Designing an antibody Fv against a Thiomicrorhabdus indica exonuclease

The target is a 3'-5' exonuclease from Thiomicrorhabdus indica, or possibly one domain of it.

Target sequence: MQIILYDTEFTAWEGSQERNWSLHWEYKEIIQFSAKKLHLTAQNFDLIDEFHTFVKPIKNVQLSNYIMELTKINQDQIEQGLSAQQLFSEIHQFSENFEVPMYSWGNDLHVLEETAHIHNICLKHLNSCDLRPIFEQFSINTNVSSGQLFKNFDIDLSIQEHNALDDTLSLYESLKQLHKQNPKKLVTLFTDESP

The binder is an antibody Fv, with its heavy chain (HC) and light chain (LC) each numbered sequentially.

Starting design: VH: QVQLLESGGGLVQPGGSLRLSCAASGFTFSFASLSWVRQAPGKGLEWVSGIYGYNSDTYYADSVKGRFTISRDNSKNTLYLQMNSLRAEDTAVYYCARHGDKLGVGYYLDYWGQGTLVTVSS VL: QSVLTQPPSASGTPGQRVTISCSGSSSIMKFLKISWYQQLPGTAPKLLIYKNNNRPSGVPDRFSGSKSGTSASLAISGLQSEDEADYYCSAFIFDTYTMVFGGGTKLTVL

Co-folded model of the target and the binder:
């Protein structure tokens, strides 16, 4: 079977998470997207494709100092990035018309939906699920960030937290450890979680 | 108008060191992924090393790991290959090449330089 | 040796259609995106085909790529004398973030 692991970074300001972006000028727009496509069977755990890009916001064009310091993403990088329309066109191709299920750490689907709404893009049939329940079936503590998940395993990684590429790498390497531990259980869980 | 110009090739003895440079123009250098590819006389192409544009992560062919170091200076739009502990089998034309993807991991090399010759001989 | 295997040579006469194969023994080959490069004598390689079957701007449409399972092919229709060159297939391996080349095929136009 094929699955996609993905992560996003998006615009934020100091206190945004506590306010749930509730100020009238405060929009949650994707500025970085990263995905890894896996071929997953009881015998195989293959990384077969990867997609990474920066993305240009339209509501809050200038990045805050807060998000730049947190993510290490600078203004020049997002100005060279895709438009949101181009991003969702690429996600559509990468997911094979949304047929390949997408998994994030937590509810990144809301981030995709909010960005799409701002740009008047329809995400009908987008297949995105939370990866955390699968890890919980292996008794892994899921009350950690995606960038810290790998620390639950004996993995030597040097990653930058709050970076979609590195956070997705942490998810990938951590899932690989579950596959090594019990590959048949893992495949069964993805088959049962698939719509 | 993409241009890649290699320099720094020459004759060097086994065990010696050499640094190759690749001057780039016509694209946003700091965002591009770049590779070194070599070709021994009368032989095929061999990928040597790559540096990925987003985070400057570096990767190497097994034949050069621990001996070669890829790096870049974004302020000079220049890619480097530091070659240490050179061996006769490192004798080749070394090409600088750009990955074709705008913002991601590259599947292919869309622009190539003309190459610089490195000869490792006593 | 090489993840990607090519015949060492191929030949044809002007006007013919010639194919050059690129195959891998690993199951991951099914999922790889193959690129093709032309190297004229004494020159740097040039991209002909990317992501299995796409032509960059400026490459004649008589060059085409295809892939089926663990085998990829470069086809040259309407063969011309200037097509005499070495041809390489290549893939990017995401597990290691490395690029691999086939051994190359010398095409002779008779």
């Amino acid at each position: 079977m094929q699955i996609i692991l993905y992560d996003t970074e998006f615009t934020a300001w100091e206190g945004s998470q506590e306010r749930n972006w509730s100020l009238h000028w405060e929009y949650k727009e994707i500025i970085q997207f990263s995905a890894k496509k896996l071929h997953l069977t009881a015998q195989n755990f293959d990384l077969i494709d990867e997609f990474h890009t920066f993305v240009k916001p339209i509501k809050n064009v200038q990045l805050s100092n807060y998000i730049m310091e947190l993510t290490k993403i600078n203004q020049d990088q997002i100005e060279q990035g895709l438009s949101a329309q181009q991003l969702f066109s690429e996600i559509h191709q990468f997911s094979e018309n949304f047929e390949v299920p997408m998994y994030s750490w937590g509810n990144d689907l809301h981030v995709l939906e909010e960005t799409a709404h701002i740009h008047n893009i329809c995400l009908k049939h987008l297949n995105s699920c939370d990866l955390r329940p699968i890890f919980e079936q292996f008794s892994i503590n899921t009350n950690v960030s995606s960038g810290q998940l790998f620390k639950n395993f004996d993995i030597d990684l040097s990653i930058q937290e709050h970076n979609a590429l590195d956070d997705t790498l942490s998810l990938y390497e951590s899932l690989k450890q579950l596959h090594k531990q019990n590959p048949k259980k893992l495949v069964t869980l993805f088959t049962d979680e698939s719509p | 108008q993409v241009q890649l110009l290699e320099s720094g090739g020459g004759l060097v003895q086994p065990g010696g060191s050499l640094r190759l440079s690749c001057a780039a123009s016509g694209f946003t250098f700091s965002f591009a992924s770049l590779s070194w590819v070599r070709q021994a006389p009368g032989k095929g192409l061999e990928w040597v090393s790559g540096i990925y544009g987003y985070n400057s992560d570096t990767y190497y062919a097994d034949s050069v790991k621990g001996r070669f170091t890829i790096s870049r200076d974004n302020s000079k739009n220049t890619l480097y290959l530091q070659m240490n502990s050179l061996r006769a089998e490192d004798t080749a034309v070394y090409y600088c090449a750009r990955h074709g993807d705008k913002l991601g991991v590259g599947y292919y090399l869309d622009y190539w330089g003309q190459g610089t010759l490195v000869t490792v001989s006593s | 040796q090489s993840v990607l295997t090519q015949p060492p040579s191929a030949s044809g006469t002007p006007g013919q259609r010639v194919t050059i194969s690129c195959s891998g023994s690993s199951s991951i080959m099914k999922f790889l995106k193959i690129s093709w490069y032309q190297q004229l004598p004494g020159t740097a390689p040039k991209l002909l085909i990317y992501k299995n079957n796409n032509r960059p701007s400026g490459v004649p449409d008589r060059f085409s790529g295809s892939k089926s399972g663990t085998s990829a092919s470069l086809a040259i229709s309407g063969l011309q004398s200037e097509d005499e060159a070495d041809y390489y297939c290549s893939a990017f391996i995401f597990d290691t973030y490395t690029m691999v080349f086939g051994g190359g095929t010398k095409l002779t136009v008779l």

The site centres on a target strand running from Asp46 to Phe54, where acidic and hydrophobic side chains mingle. Nearby are Lys36, His39, and helices carrying Gln77, Gln80, Tyr172 and Lys176. Below, binder residues carry HC or LC, and unprefixed residues belong to the target. All structures and outcomes here are computational predictions, not measurements.

1. LC Phe94Ile with LC Tyr97His underperforms the starting design in silico. Both positions lie in CDR-L3. The isoleucine packs against the same stretch as the phenylalanine, Leu47 to Glu50. The histidine keeps the tyrosine's hydrogen bond to Glu50, but loses its packing there and its bond to Lys36. Either smaller side chain could be responsible, and neither is kept.

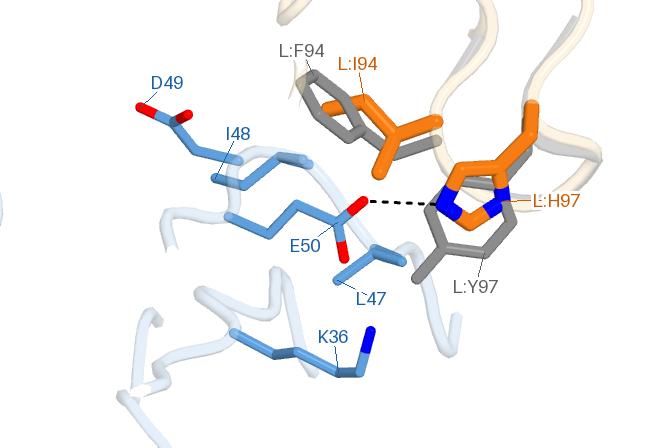
LC Phe94Ile and LC Tyr97His beside Lys36 and Leu47 to Glu50, with old side chains gray, new ones orange and target residues blue. The close-ups each come from a single predicted structure, whose polar contacts are dashed; the text counts only contacts that most of the models share.

2. With HC Lys102Glu and LC Phe31Tyr, the modelled interface deteriorates. In CDR-L1, the tyrosine preserves the ring's packing on His39 and Ile48 and adds a hydrogen bond to His39. HC position 102, in CDR-H3, has no steady target contact before or after. The contacts do not explain the decline, though an added negative charge may be unwelcome near an acidic strand.

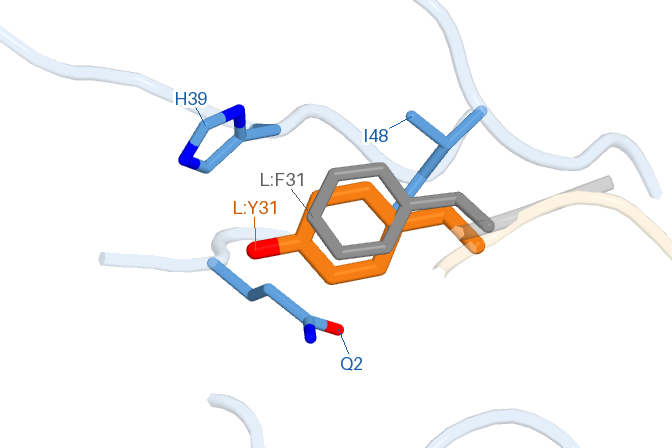
LC Phe31Tyr with Gln2, His39 and Ile48.

3. LC Phe31Met is expected to reduce affinity greatly. The phenylalanine rests against His39 and Ile48, whereas the methionine design cannot be placed on the target with confidence. Methionine is hydrophobic too, so the flat, rigid shape of the ring may be what matters.

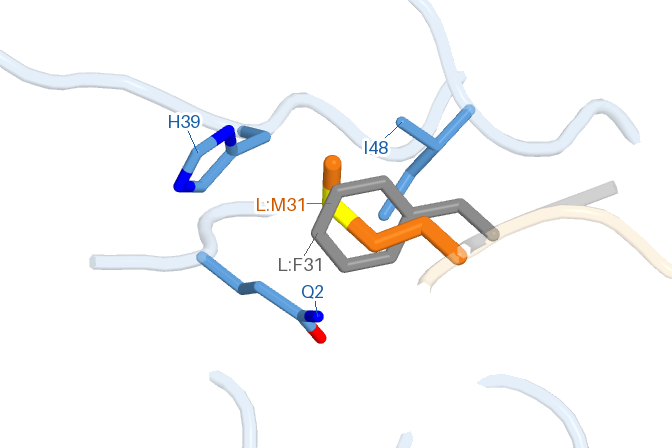
LC Phe31Met near Gln2, His39 and Ile48.

4. Combining HC Leu103Arg, LC Phe94Tyr and LC Asp95Phe gives a design far inferior by the score, with no reliable binding pose. Previously, HC Leu103 packed on Thr53 and Leu82, LC Phe94 lay along the strand, and LC Asp95 hydrogen-bonded to Tyr172 and the Leu47 backbone. Two hydrophobic side chains become more polar while a polar one becomes hydrophobic, and their effects cannot be separated.

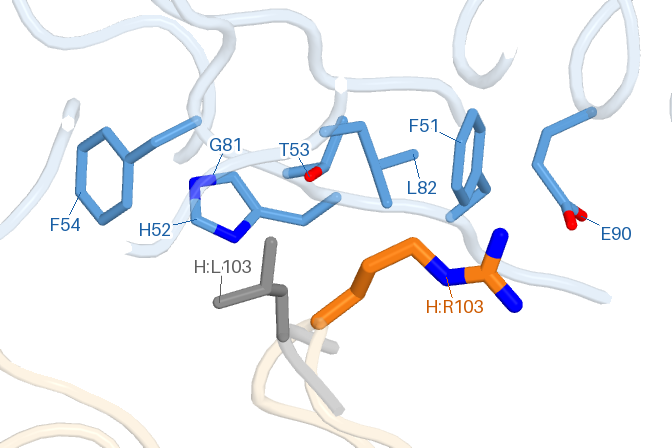
HC Leu103Arg laid onto the earlier design's pose, with Phe51 to Phe54, Gly81, Leu82 and Glu90.

5. The LC Phe31Ala design is expected to be a much weaker binder, and its position on the target is uncertain. A lone methyl group presumably cannot replace the ring against His39 and Ile48. The starting design remains the running best.

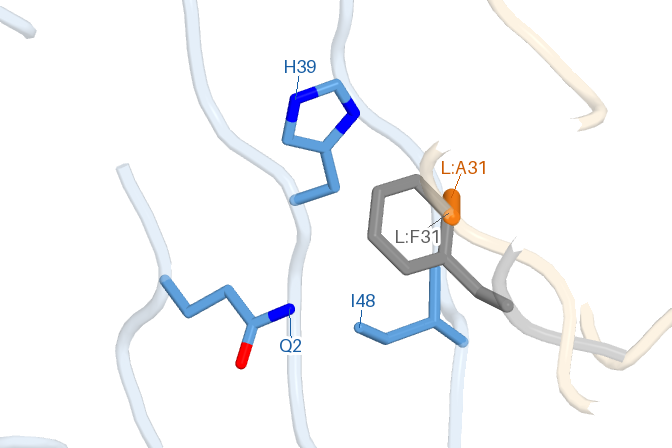
LC Phe31Ala alongside Gln2, His39 and Ile48.

6. With HC Leu103Phe, the modelled interface improves. Where the leucine in CDR-H3 touched Thr53 and Leu82, the phenylalanine spreads over His52, Thr53, Phe54, Gln80 and Gly81, and its backbone hydrogen-bonds to His52. HC Lys102 also gains a hydrogen bond to the Gln80 backbone. The broader ring seems to fill the space between strand and helix more fully. This design becomes the running best.

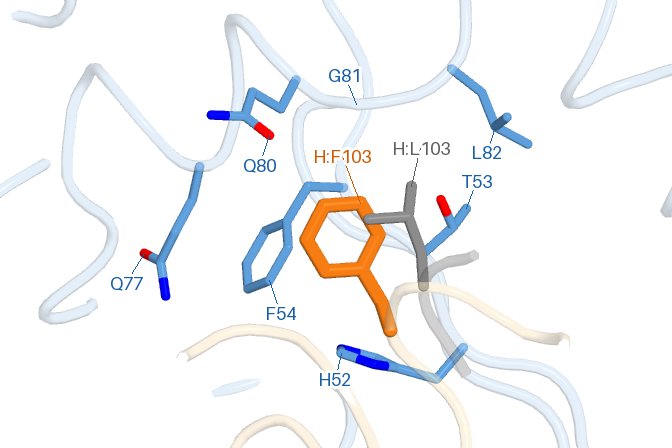
HC Leu103Phe among His52 to Phe54, Gln77 and Gln80 to Leu82.

7. HC Phe31Leu, HC Phe103Leu and LC Phe94Lys together underperform the running best by a wide margin in silico. No dependable pose emerges. The design gives up the CDR-H1 ring on Asp76, Gln77 and Gln80, the newly added CDR-H3 ring, and the CDR-L3 ring on the strand. Leucine at HC position 103 supported a pose in the starting design, so that reversal alone probably does not explain the loss.

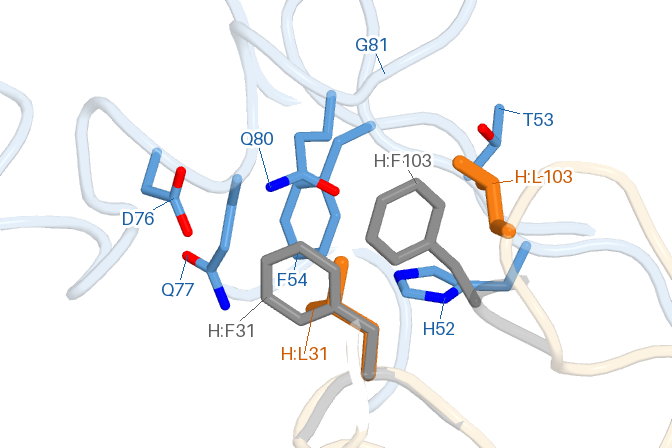
HC Phe103Leu and HC Phe31Leu laid onto the earlier design's pose, with His52 to Phe54, Asp76, Gln77, Gln80 and Gly81.

8. LC Lys33Ser with LC Asp95Pro is expected to reduce affinity. The serine loses the lysine's salt bridge to Asp49. The proline removes a negative charge near Asp46, but also gives up the hydrogen bond to the Leu47 backbone and only grazes Tyr172. New packing of HC Thr28 on Gln80 apparently does not compensate, and both changes are dropped.

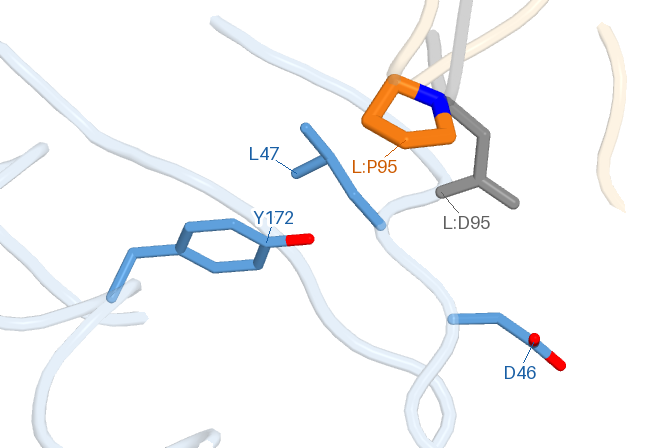
LC Asp95Pro with Asp46, Leu47 and Tyr172.

9. LC Phe31Pro is inferior to the running best by the score. Proline still packs on Ile48 but no longer on His39, which again suggests that the ring's coverage is useful. The contacts do not explain why proline costs less here than methionine or alanine did in the starting design.

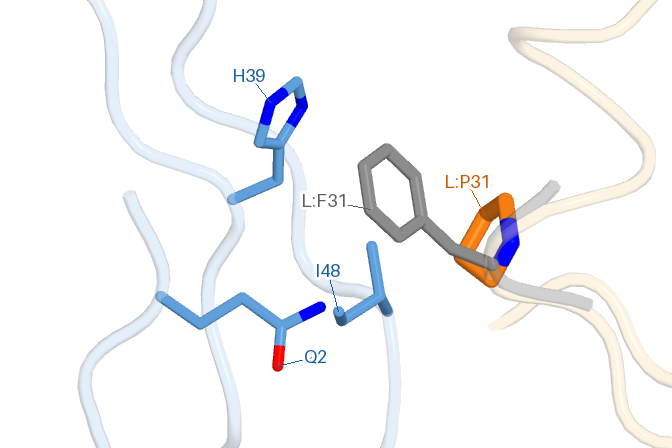
LC Phe31Pro next to Gln2, His39 and Ile48.

10. HC Gly104Asp, HC Tyr107Lys and LC Tyr97Lys are together expected to enhance affinity. HC Lys107 turns the tyrosine's hydrogen bond and packing with Asp49 into a salt bridge, and keeps a bond to the Glu50 backbone. LC Lys97 forms a salt bridge with Glu50, although it now places a like charge near Lys36. HC Asp104 packs on Phe51 and bonds to the His52 backbone, where glycine hardly made contact. HC Phe103 trades packing on His52 and Thr53 for Gln77. Matching the strand's negative charge plausibly helps, but no change is tested alone. All three enter the running best.

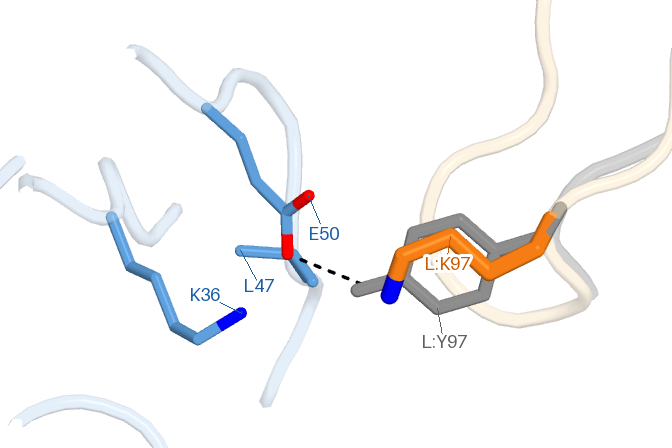
LC Tyr97Lys with Lys36, Leu47 and Glu50.

11. The modelled interface deteriorates sharply with HC Lys102Pro, HC Val105Pro and LC Phe94Leu. The prolines lose the lysine's hydrogen bond to Gln80 and the valine's faint contact with Glu50. The leucine still packs along Leu47 to Glu50, but LC Asp95 loses its bond to the Leu47 backbone. HC Asp104 now lies near the similarly charged Glu50, and HC Phe103 leaves Gln77, suggesting that the prolines reshape CDR-H3.

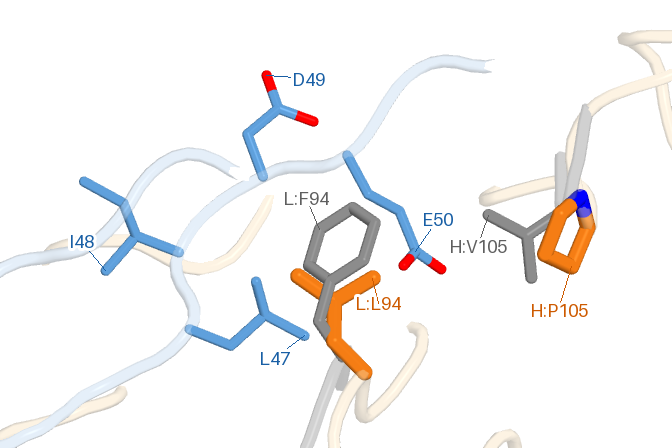
LC Phe94Leu and HC Val105Pro beside Leu47 to Glu50.

12. A design with HC Val105Pro, LC Phe94Leu and LC Asp95Glu is expected to be a far weaker binder than the running best. The longer glutamate exchanges the Leu47 backbone bond for a hydrogen bond to Tyr172 and a salt bridge with Lys176, while the leucine keeps its strand contacts. Again HC Asp104 approaches Glu50 and HC Phe103 loses Gln77. That repetition points to HC Pro105 as a possible source of distortion.

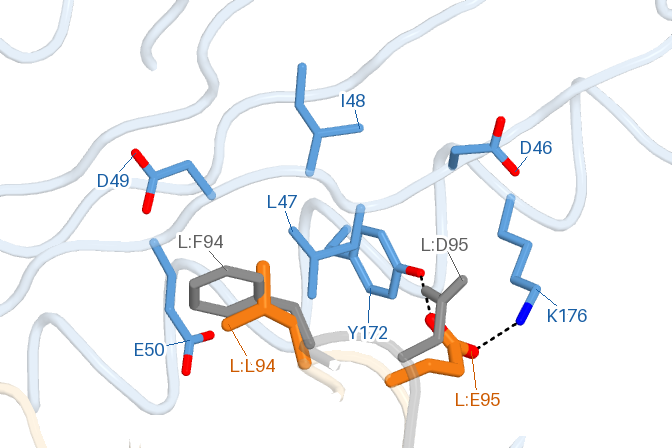
LC Phe94Leu and LC Asp95Glu with Asp46 to Glu50, Tyr172 and Lys176.

13. On its own, LC Phe94Leu underperforms in silico. Leucine touches the same four strand residues, yet neighbouring LC Asp95 loses its bond to the Leu47 backbone, so the ring may help position the loop. The decline is milder than in the previous two designs, implying that their other changes added to the cost.

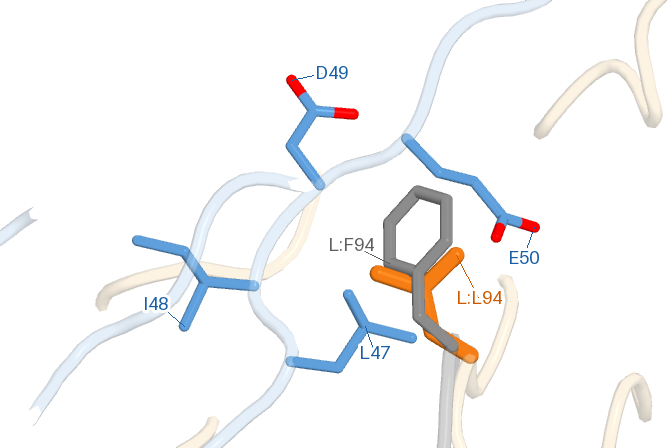
LC Phe94Leu against Leu47 to Glu50.

14. HC Gly106Pro with LC Asp95Glu is superior to the running best by the score. The glutamate gives up the Leu47 backbone bond, but escapes the like charge of Asp46 and forms a salt bridge with Lys176. HC position 106 has no steady target contact as either residue, yet HC Phe103 gains packing on Gly81 and HC Val105 on Glu50. Proline here may steady CDR-H3, though the credit cannot be divided. Both changes are kept.

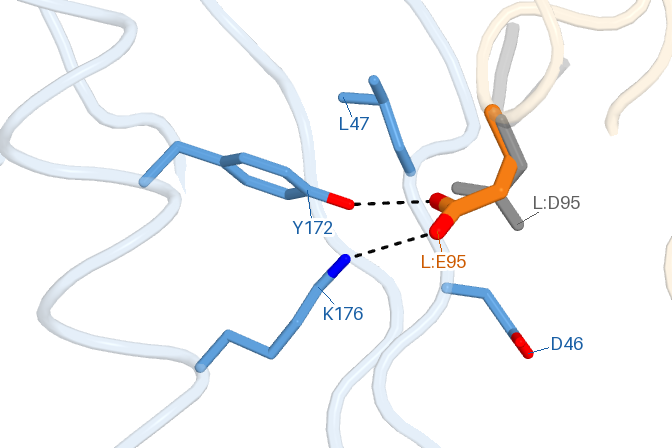
LC Asp95Glu with Asp46, Leu47, Tyr172 and Lys176.

Design 14 is the best overall, with a confidently modelled interface, and is expected to be a much stronger binder than the start. It carries HC Leu103Phe, HC Gly104Asp, HC Gly106Pro, HC Tyr107Lys, LC Asp95Glu and LC Tyr97Lys.

Final design: VH: QVQLLESGGGLVQPGGSLRLSCAASGFTFSFASLSWVRQAPGKGLEWVSGIYGYNSDTYYADSVKGRFTISRDNSKNTLYLQMNSLRAEDTAVYYCARHGDKFDVPKYLDYWGQGTLVTVSS VL: QSVLTQPPSASGTPGQRVTISCSGSSSIMKFLKISWYQQLPGTAPKLLIYKNNNRPSGVPDRFSGSKSGTSASLAISGLQSEDEADYYCSAFIFETKTMVFGGGTKLTVL

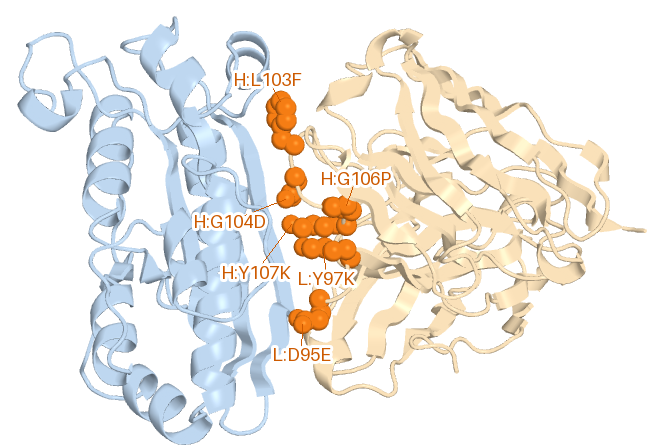
The whole final complex, with the target pale blue, the binder pale orange and side chains that differ from the start as orange spheres.

For this target, the predictions favor aromatic packing around a charge-matched strand. The clearest preferences are for phenylalanine at LC position 31 against His39 and Ile48, at LC position 94 along Leu47 to Glu50, and at HC position 103 between Phe54 and Gln80. HC Phe31 and HC Tyr54 add further packing, though neither is tested alone.

With evidence only from combined changes, the predictions also favor HC Lys107 and LC Lys33 facing Asp49, LC Lys97 facing Glu50, and LC Glu95 reaching Lys176. HC Lys102 and HC Asp104 supply hydrogen bonds to Gln80 and the His52 backbone. The predictions argue against replacing the key rings with aliphatic side chains, even when the same target residues stay in contact, and probably against removing the salt bridges to Asp49. Proline appears to depend on position: it accompanies a gain at HC position 106, but large losses at HC position 105.